The starting design is a 63-residue minibinder, an opening loop followed by two helices, and it has no settled position on its target, a DUF3037 domain-containing protein from Flavobacteriaceae.

Target: MQDKVVYEYAVIRVVPKIEREEFVNIGLILFSKRKRFIKFDYIIHEEKIKGFCNDFDIEQLEQNLQSFAKICSGTKDGGPIAQLEADEKFRWITAIKSSSIQSSRPHPGFSDDLEKTFARLYDELVK

Starting design: QEYAFYGFSAEELKALLKKLKRVHERKLEKAREENDEEDLRLYRAWFKEFKKEVREALAELEQ

The two are predicted to dock like this:
Amino acid sequence: MQDKVVYEYAVIRVVPKIEREEFVNIGLILFSKRKRFIKFDYIIHEEKIKGFCNDFDIEQLEQNLQSFAKICSGTKDGGPIAQLEADEKFRWITAIKSSSIQSSRPHPGFSDDLEKTFARLYDELVK
Amino acid sequence: QEYAFYGFSAEELKALLKKLKRVHERKLEKAREENDEEDLRLYRAWFKEFKKEVREALAELEQ
């Protein structure tokens, strides 16, 4: 039996104008239930976003993404959701949150080093 | 914090409430054992606020 664990990840997207069905990848969330692992990181590609919508509210976007980061860190300032298990945090964050922030469907995989897997996926899909 | 529930079914929201209740009960028990009045106030306020948001979302789904 391999010494690997199942994980799931999703890409967090901004949708500057919903009617155009265009999006920019801006974040990654990954969890493993067995390891009680969850990680979220983001980068706001402001130039790309404003290329789709010049007057997009970047400040509001960053506030929303900071909230997701607090939830995943599990600190008290992340509120009640930050106190849940990793799989519940993942479901919460990857639900359709608004017309401007959406998630890819979850993608499963296997990993023996979740931090390394996160860093690779983040580099490939979000940076 | 405002919460958006667009992707949740009514059943998922109810299940989420049950899990939060259990977590908050454990946190309240620990705060009582440690005589931590600030944590008691915090966890009570959090559950009250979150429950209100979930009830409003459920009402919208059931109209």

Nothing here is measured in a lab: every structure and every outcome is computed. Each mutant changes the binder and is compared with the running best, which at first is the starting design.

## Mutant 1: L20Q

Problem: Does L20Q strengthen, weaken or preserve binding?

Solution: It weakens it, by this prediction. A hydrophobic leucine in the first helix becomes a polar glutamine. Neither version docks reliably, so contacts cannot explain the drop, and the change is discarded.

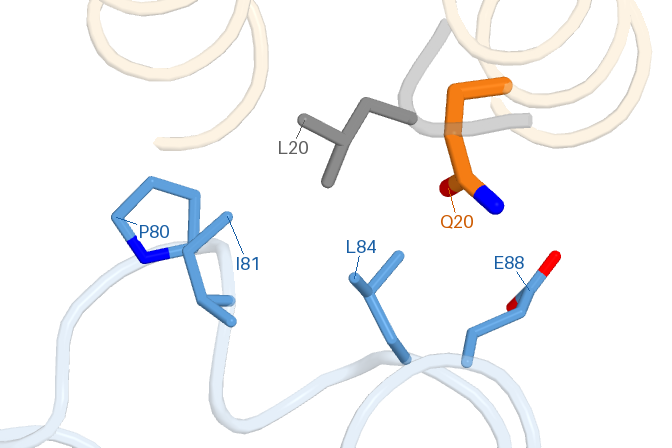
L20Q, with the old side chain in gray, the new one in orange, and target Pro80, Ile81, Leu84 and Glu88 in blue. Throughout, dashed lines are the polar contacts of just the one model drawn; a bond that most other predictions lack is treated as absent in the text.

## Mutant 2: E12A+L42E

Problem: Is E12A+L42E a tighter or a looser binder than the running best?

Solution: Looser, as modelled. The first helix loses a negative charge, and the second gains one in place of a leucine. With the placement still uncertain, there is no structural explanation. The starting design stays.

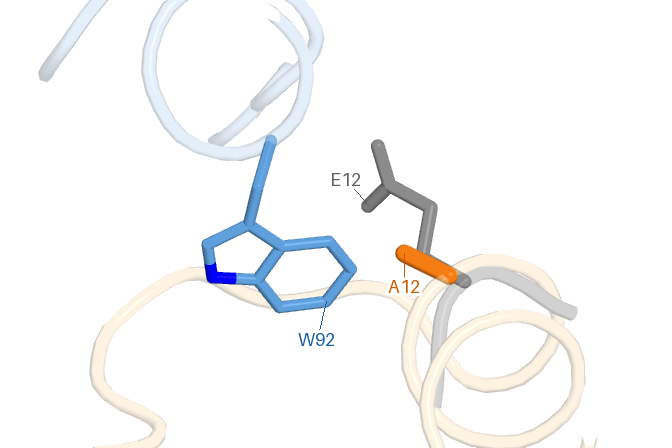
E12A beside target Trp92, with the old binder laid onto the new pose.

## Mutant 3: F8Y+E12S

Problem: Is F8Y+E12S a better binder, a worse one, or equivalent?

Solution: Roughly equivalent in the prediction, so it is not kept. It does, however, take a definite position. In the binder's loop, Tyr8, which adds a hydroxyl to the old ring, lies against target Trp92, Ala95 and Ile96 and hydrogen-bonds to the backbone of Trp92. Binder Ser12 only grazes that tryptophan.

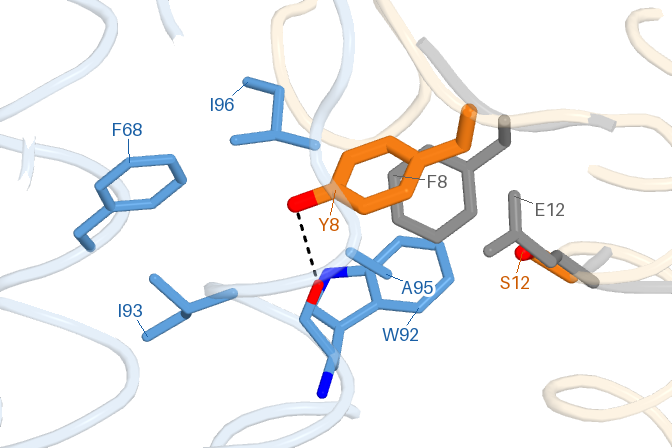
F8Y+E12S near target Trp92, Ala95 and Ile96, with the old binder laid onto the new pose.

## Mutant 4: L16A

Problem: How should L16A rank against the running best?

Solution: Below it in predicted binding. Trimming this first-helix leucine to alanine removes hydrophobic bulk, but without a trustworthy pose we cannot tell what that bulk does. The leucine stays.

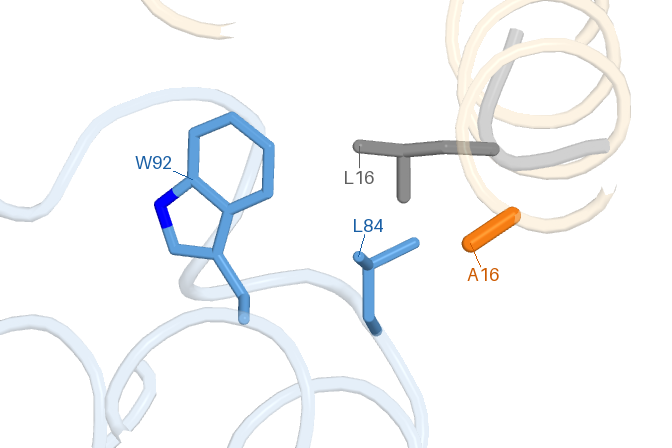
L16A with target Leu84 and Trp92.

## Mutant 5: F8Y+Y43W

Problem: What does F8Y+Y43W do to target engagement?

Solution: Much stronger engagement is predicted, making this the running best. The previously unplaced binder now docks. Its Tyr8 rests against target Arg91, Trp92 and Ala95 and hydrogen-bonds to the Trp92 backbone, while Trp43, on its second helix, meets target Lys76 and Gln83.

The two rings plausibly anchor separate parts of the site, with tryptophan offering a broad face to long target side chains. Neither change is tested alone, so the credit belongs to the pair.

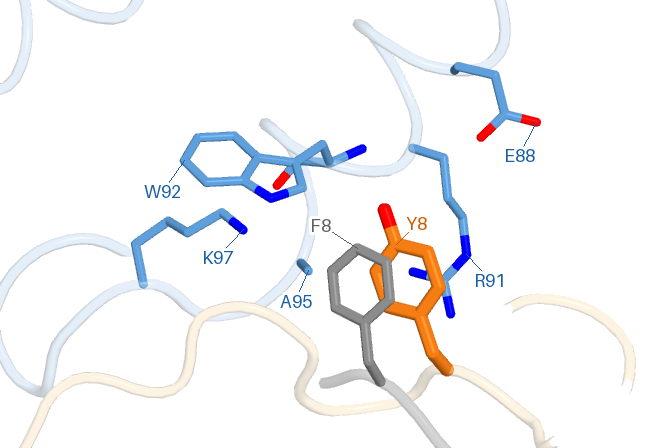
F8Y among target Glu88, Arg91, Trp92, Ala95 and Lys97.

## Mutant 6: Y3E+A4L

Problem: Would you expect Y3E+A4L to strengthen, weaken or preserve binding?

Solution: The prediction is that it weakens it. In the binder's loop, Tyr3 brushes target Ile96 and Lys97, whereas Glu3 finds no lasting partner. Binder Leu4 sits more fully against target Trp92 than alanine does, but added contact does not guarantee a better design. Both changes are dropped.

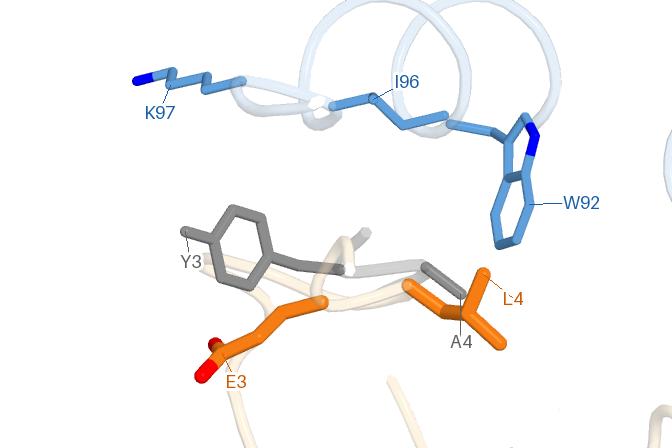
Y3E+A4L with target Trp92, Ile96 and Lys97.

## Mutant 7: E2M+Y3K+A4G+Y8L

Problem: Does E2M+Y3K+A4G+Y8L bind more tightly or more loosely?

Solution: Far more loosely, as computed, and it is set aside. The rewritten loop leaves the binder without a reliable placement. Leucine has neither the ring nor the hydroxyl that binder Tyr8 brings to target Trp92, a likely cost, though glycine may also make the loop floppier.

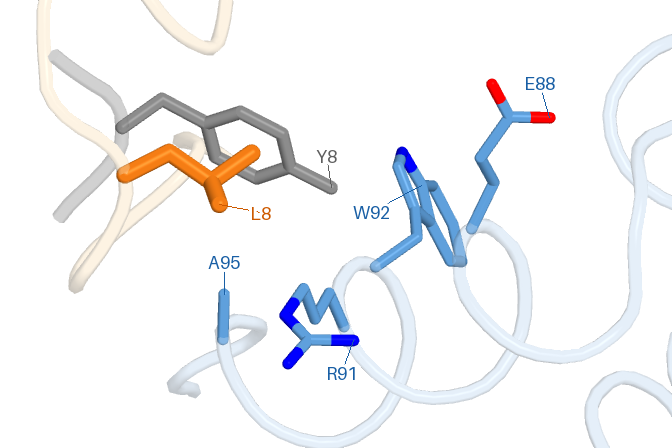
Y8L with target Glu88, Arg91, Trp92 and Ala95.

## Mutant 8: E2K+L20K+W43I+F47I

Problem: Evaluate E2K+L20K+W43I+F47I: better, worse or equivalent?

Solution: A far worse predicted binder, with no clear pose. In the running best, which stands, Leu20 meets target Leu84, while the rings of binder Trp43 and Phe47 together cover target Lys76, Pro80 and Gln83. Putting a charge in that hydrophobic contact and replacing both rings could each hurt, but the effects cannot be separated.

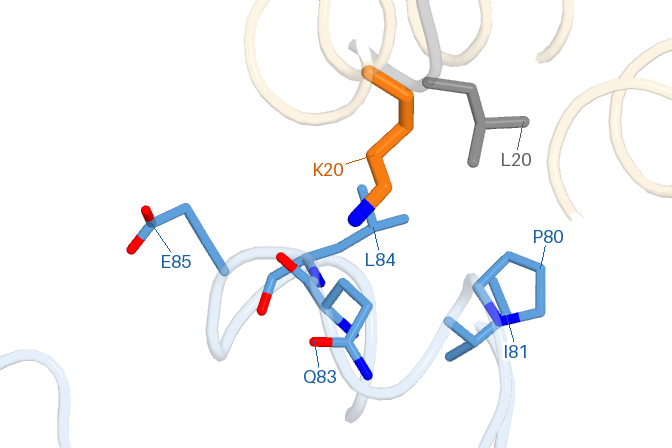
L20K near target Pro80, Gln83 and Leu84, with the mutant laid onto the earlier pose.

## Mutant 9: A4M+Y8R+E12V+K27M

Problem: Where does A4M+Y8R+E12V+K27M rank against the running best?

Solution: Far below it in modelled binding, so it is rejected. Docking becomes uncertain. The binder gives up its Tyr8 ring, the salt bridge from its Glu12 to target Arg91, and the hydrogen bond from its Lys27 to target Gln83. Valine and methionine cannot replace those polar links, and any of the losses might matter.

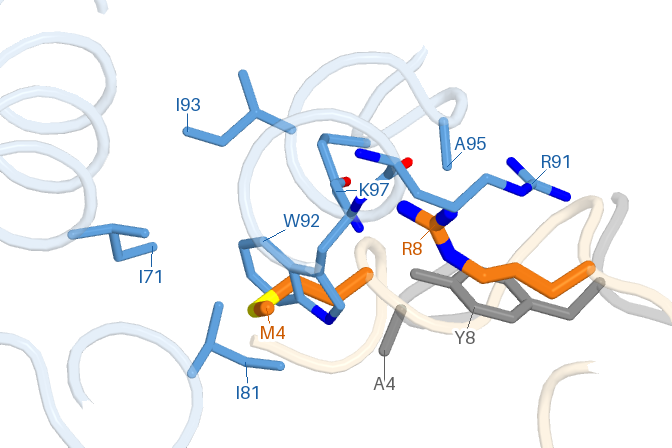
A4M+Y8R near target Arg91, Trp92 and Ala95, with the mutant laid onto the earlier pose.

## Mutant 10: D39N

Problem: What is the consequence of D39N for engagement?

Solution: Much weaker engagement is expected. Asp39, on the binder's second helix, forms a salt bridge with target Lys76. Asparagine is nearly the same size but neutral, and with it the binder loses its defined position. This lone change suggests that the charge itself matters, and the aspartate stays.

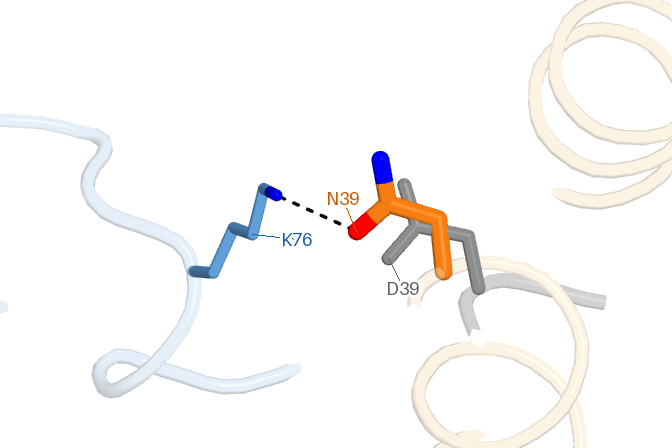
D39N with target Lys76.

## Mutant 11: W46Q

Problem: What is your best estimate for W46Q: is binding strengthened, weakened or preserved?

Solution: Strengthened, by this prediction, and the mutant becomes the running best. On the binder's second helix, Trp46 lies across target Lys76, Asp77, Gly79 and Pro80. Glutamine still touches Gly79 and Pro80 and adds a hydrogen bond to the Lys76 backbone. This spot seems to suit a flexible polar partner better than a bulky ring.

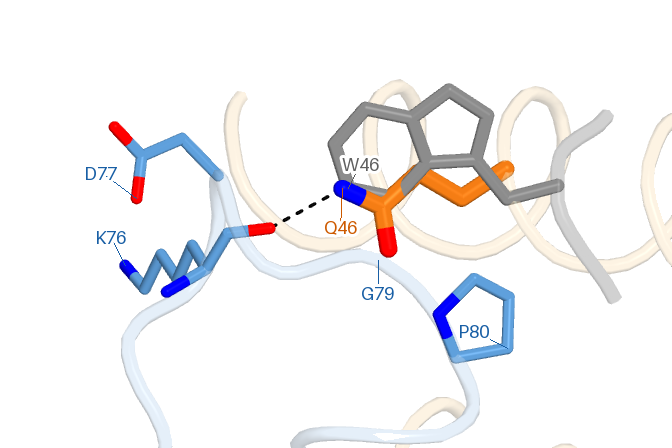
W46Q with target Lys76, Asp77, Gly79 and Pro80.

## Mutant 12: Y8A+V23K+K27N+Q46V

Problem: Is Y8A+V23K+K27N+Q46V tighter or looser than the running best?

Solution: Far looser in the prediction, and not carried forward. No dependable pose remains. The binder loses its Tyr8 ring, gains a charge where its Val23 meets target Gln83 and Leu84, and shortens the side chain reaching from position 27 to that glutamine. Binder Val46 also lacks an amide to offer the target backbone. No single change can take the blame.

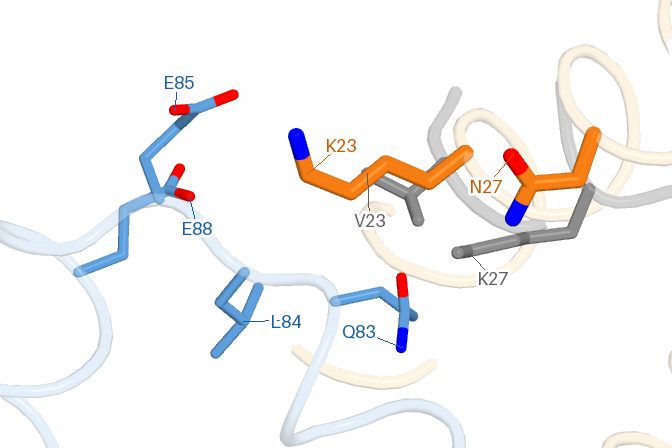
V23K+K27N with target Gln83, Leu84, Glu85 and Glu88.

## Mutant 13: E2T+K21E+H24L+K30R

Problem: Does E2T+K21E+H24L+K30R make a better, worse or equivalent binder?

Solution: A better one, as computed, and all four changes join the running best. The contacts do not explain why. In the binder's loop, Glu2 skims target Asn64 and Thr2 has no regular partner, while first-helix positions 21, 24 and 30 make no stable target contact before or after.

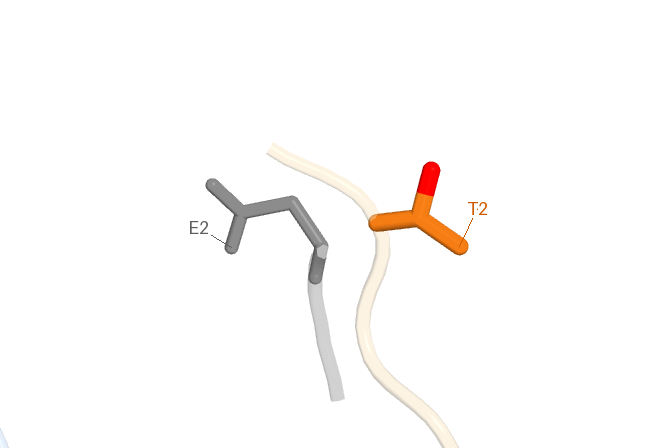
E2T, with the old binder laid onto the new pose and no target residue close enough to draw.

## Mutant 14: E12T

Problem: How does E12T rank against the running best?

Solution: Below it in predicted binding, so the glutamate stays. Binder Glu12 pairs with target Arg91, whereas the short, neutral threonine leans on target Trp92, and the pose shifts.

Binder Gly7 and Tyr8 leave Arg91 for target Ser98 and Lys97, and binder Leu13 reaches Trp92, while binder Lys19 loses its salt bridge to target Glu88. The charge at position 12 appears to keep the surrounding contacts aligned.

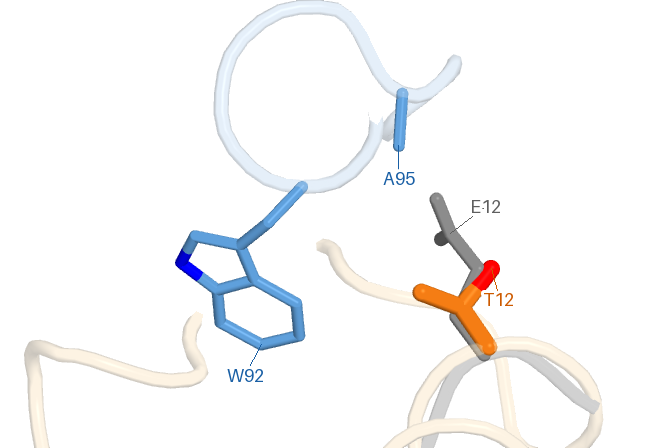
E12T near target Trp92 and Ala95, with the old binder laid onto the new pose.

## Mutant 15: E12S+R55E

Problem: How does E12S+R55E affect engagement?

Solution: Much weaker engagement is predicted, and neither change is kept. Binder Ser12 makes only glancing contact with target Arg91, so the salt bridge is gone. Binder Gly7 and Tyr8 also let go of that arginine, and Tyr8 loses its hydrogen bond to target Trp92. This echoes E12T, although the charge reversal at second-helix position 55 may contribute even without steady target contact.

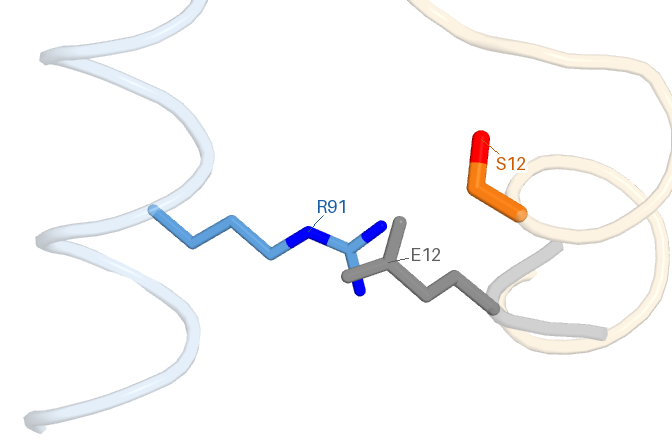
E12S with target Arg91.

## Mutant 16: V23L+F47M

Problem: Does V23L+F47M strengthen, weaken or preserve binding?

Solution: It weakens it greatly, as modelled, and the running best holds. Binder Leu23 keeps valine's contact with target Gln83 but loses Leu84. Binder Met47 gives up the ring's hold on target Pro80 and Gln83, and binder Lys27 parts from Gln83 too.

New contacts from binder Leu16, Leu20 and Gln46 do not compensate. Both replacements are hydrophobic, so shape probably matters at one or both positions.

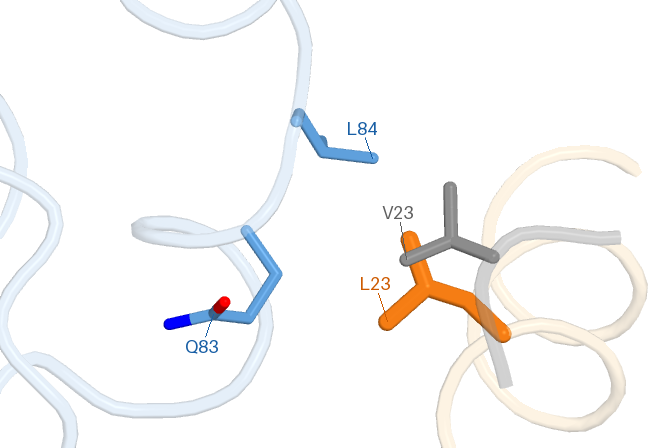
V23L with target Gln83 and Leu84.

## What this target wants

The overall best is mutant 13, which carries E2T+F8Y+K21E+H24L+K30R+Y43W+W46Q. It is predicted to bind far better than the start, with a confidently modelled interface.

Final design: QTYAFYGYSAEELKALLKKLERVLERKLERAREENDEEDLRLWRAQFKEFKKEVREALAELEQ

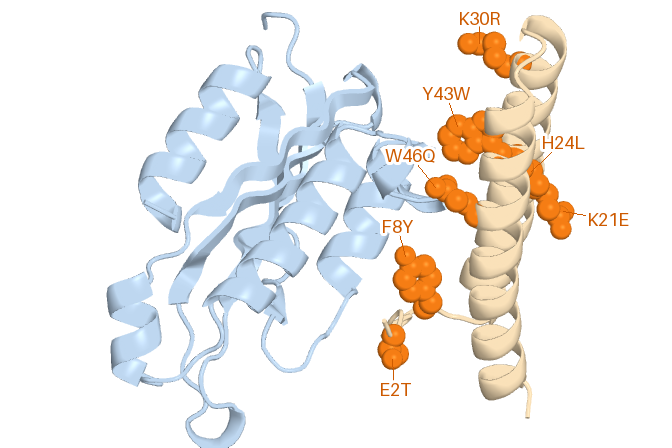
The final complex, with the target in pale blue, the binder in pale orange and side chains that differ from the start as orange spheres.

The predictions favor acidic residues at binder positions 12 and 39, facing target Arg91 and Lys76, and glutamine over tryptophan at 46, where it bonds to the target backbone. Single changes support each of these choices.

They also favor aromatic rings, although that evidence comes from combined changes: binder Tyr8 by target Arg91, Trp92 and Ala95, binder Trp43 on target Lys76 and Gln83, and binder Phe47 on target Pro80 and Gln83. On similar evidence, binder Leu20 and Val23 suit the hydrophobic target Leu84, and binder Lys27 supplies a hydrogen bond to target Gln83. Binder Phe5 and Phe50 against target Trp92, and binder Lys19 paired with target Glu88, also belong to the interface but are never varied.

The predictions disfavor neutralizing either acid, replacing the rings at 8, 43 and 47, or putting charges opposite target Leu84. Even swapping one hydrophobic side chain for another calls for care.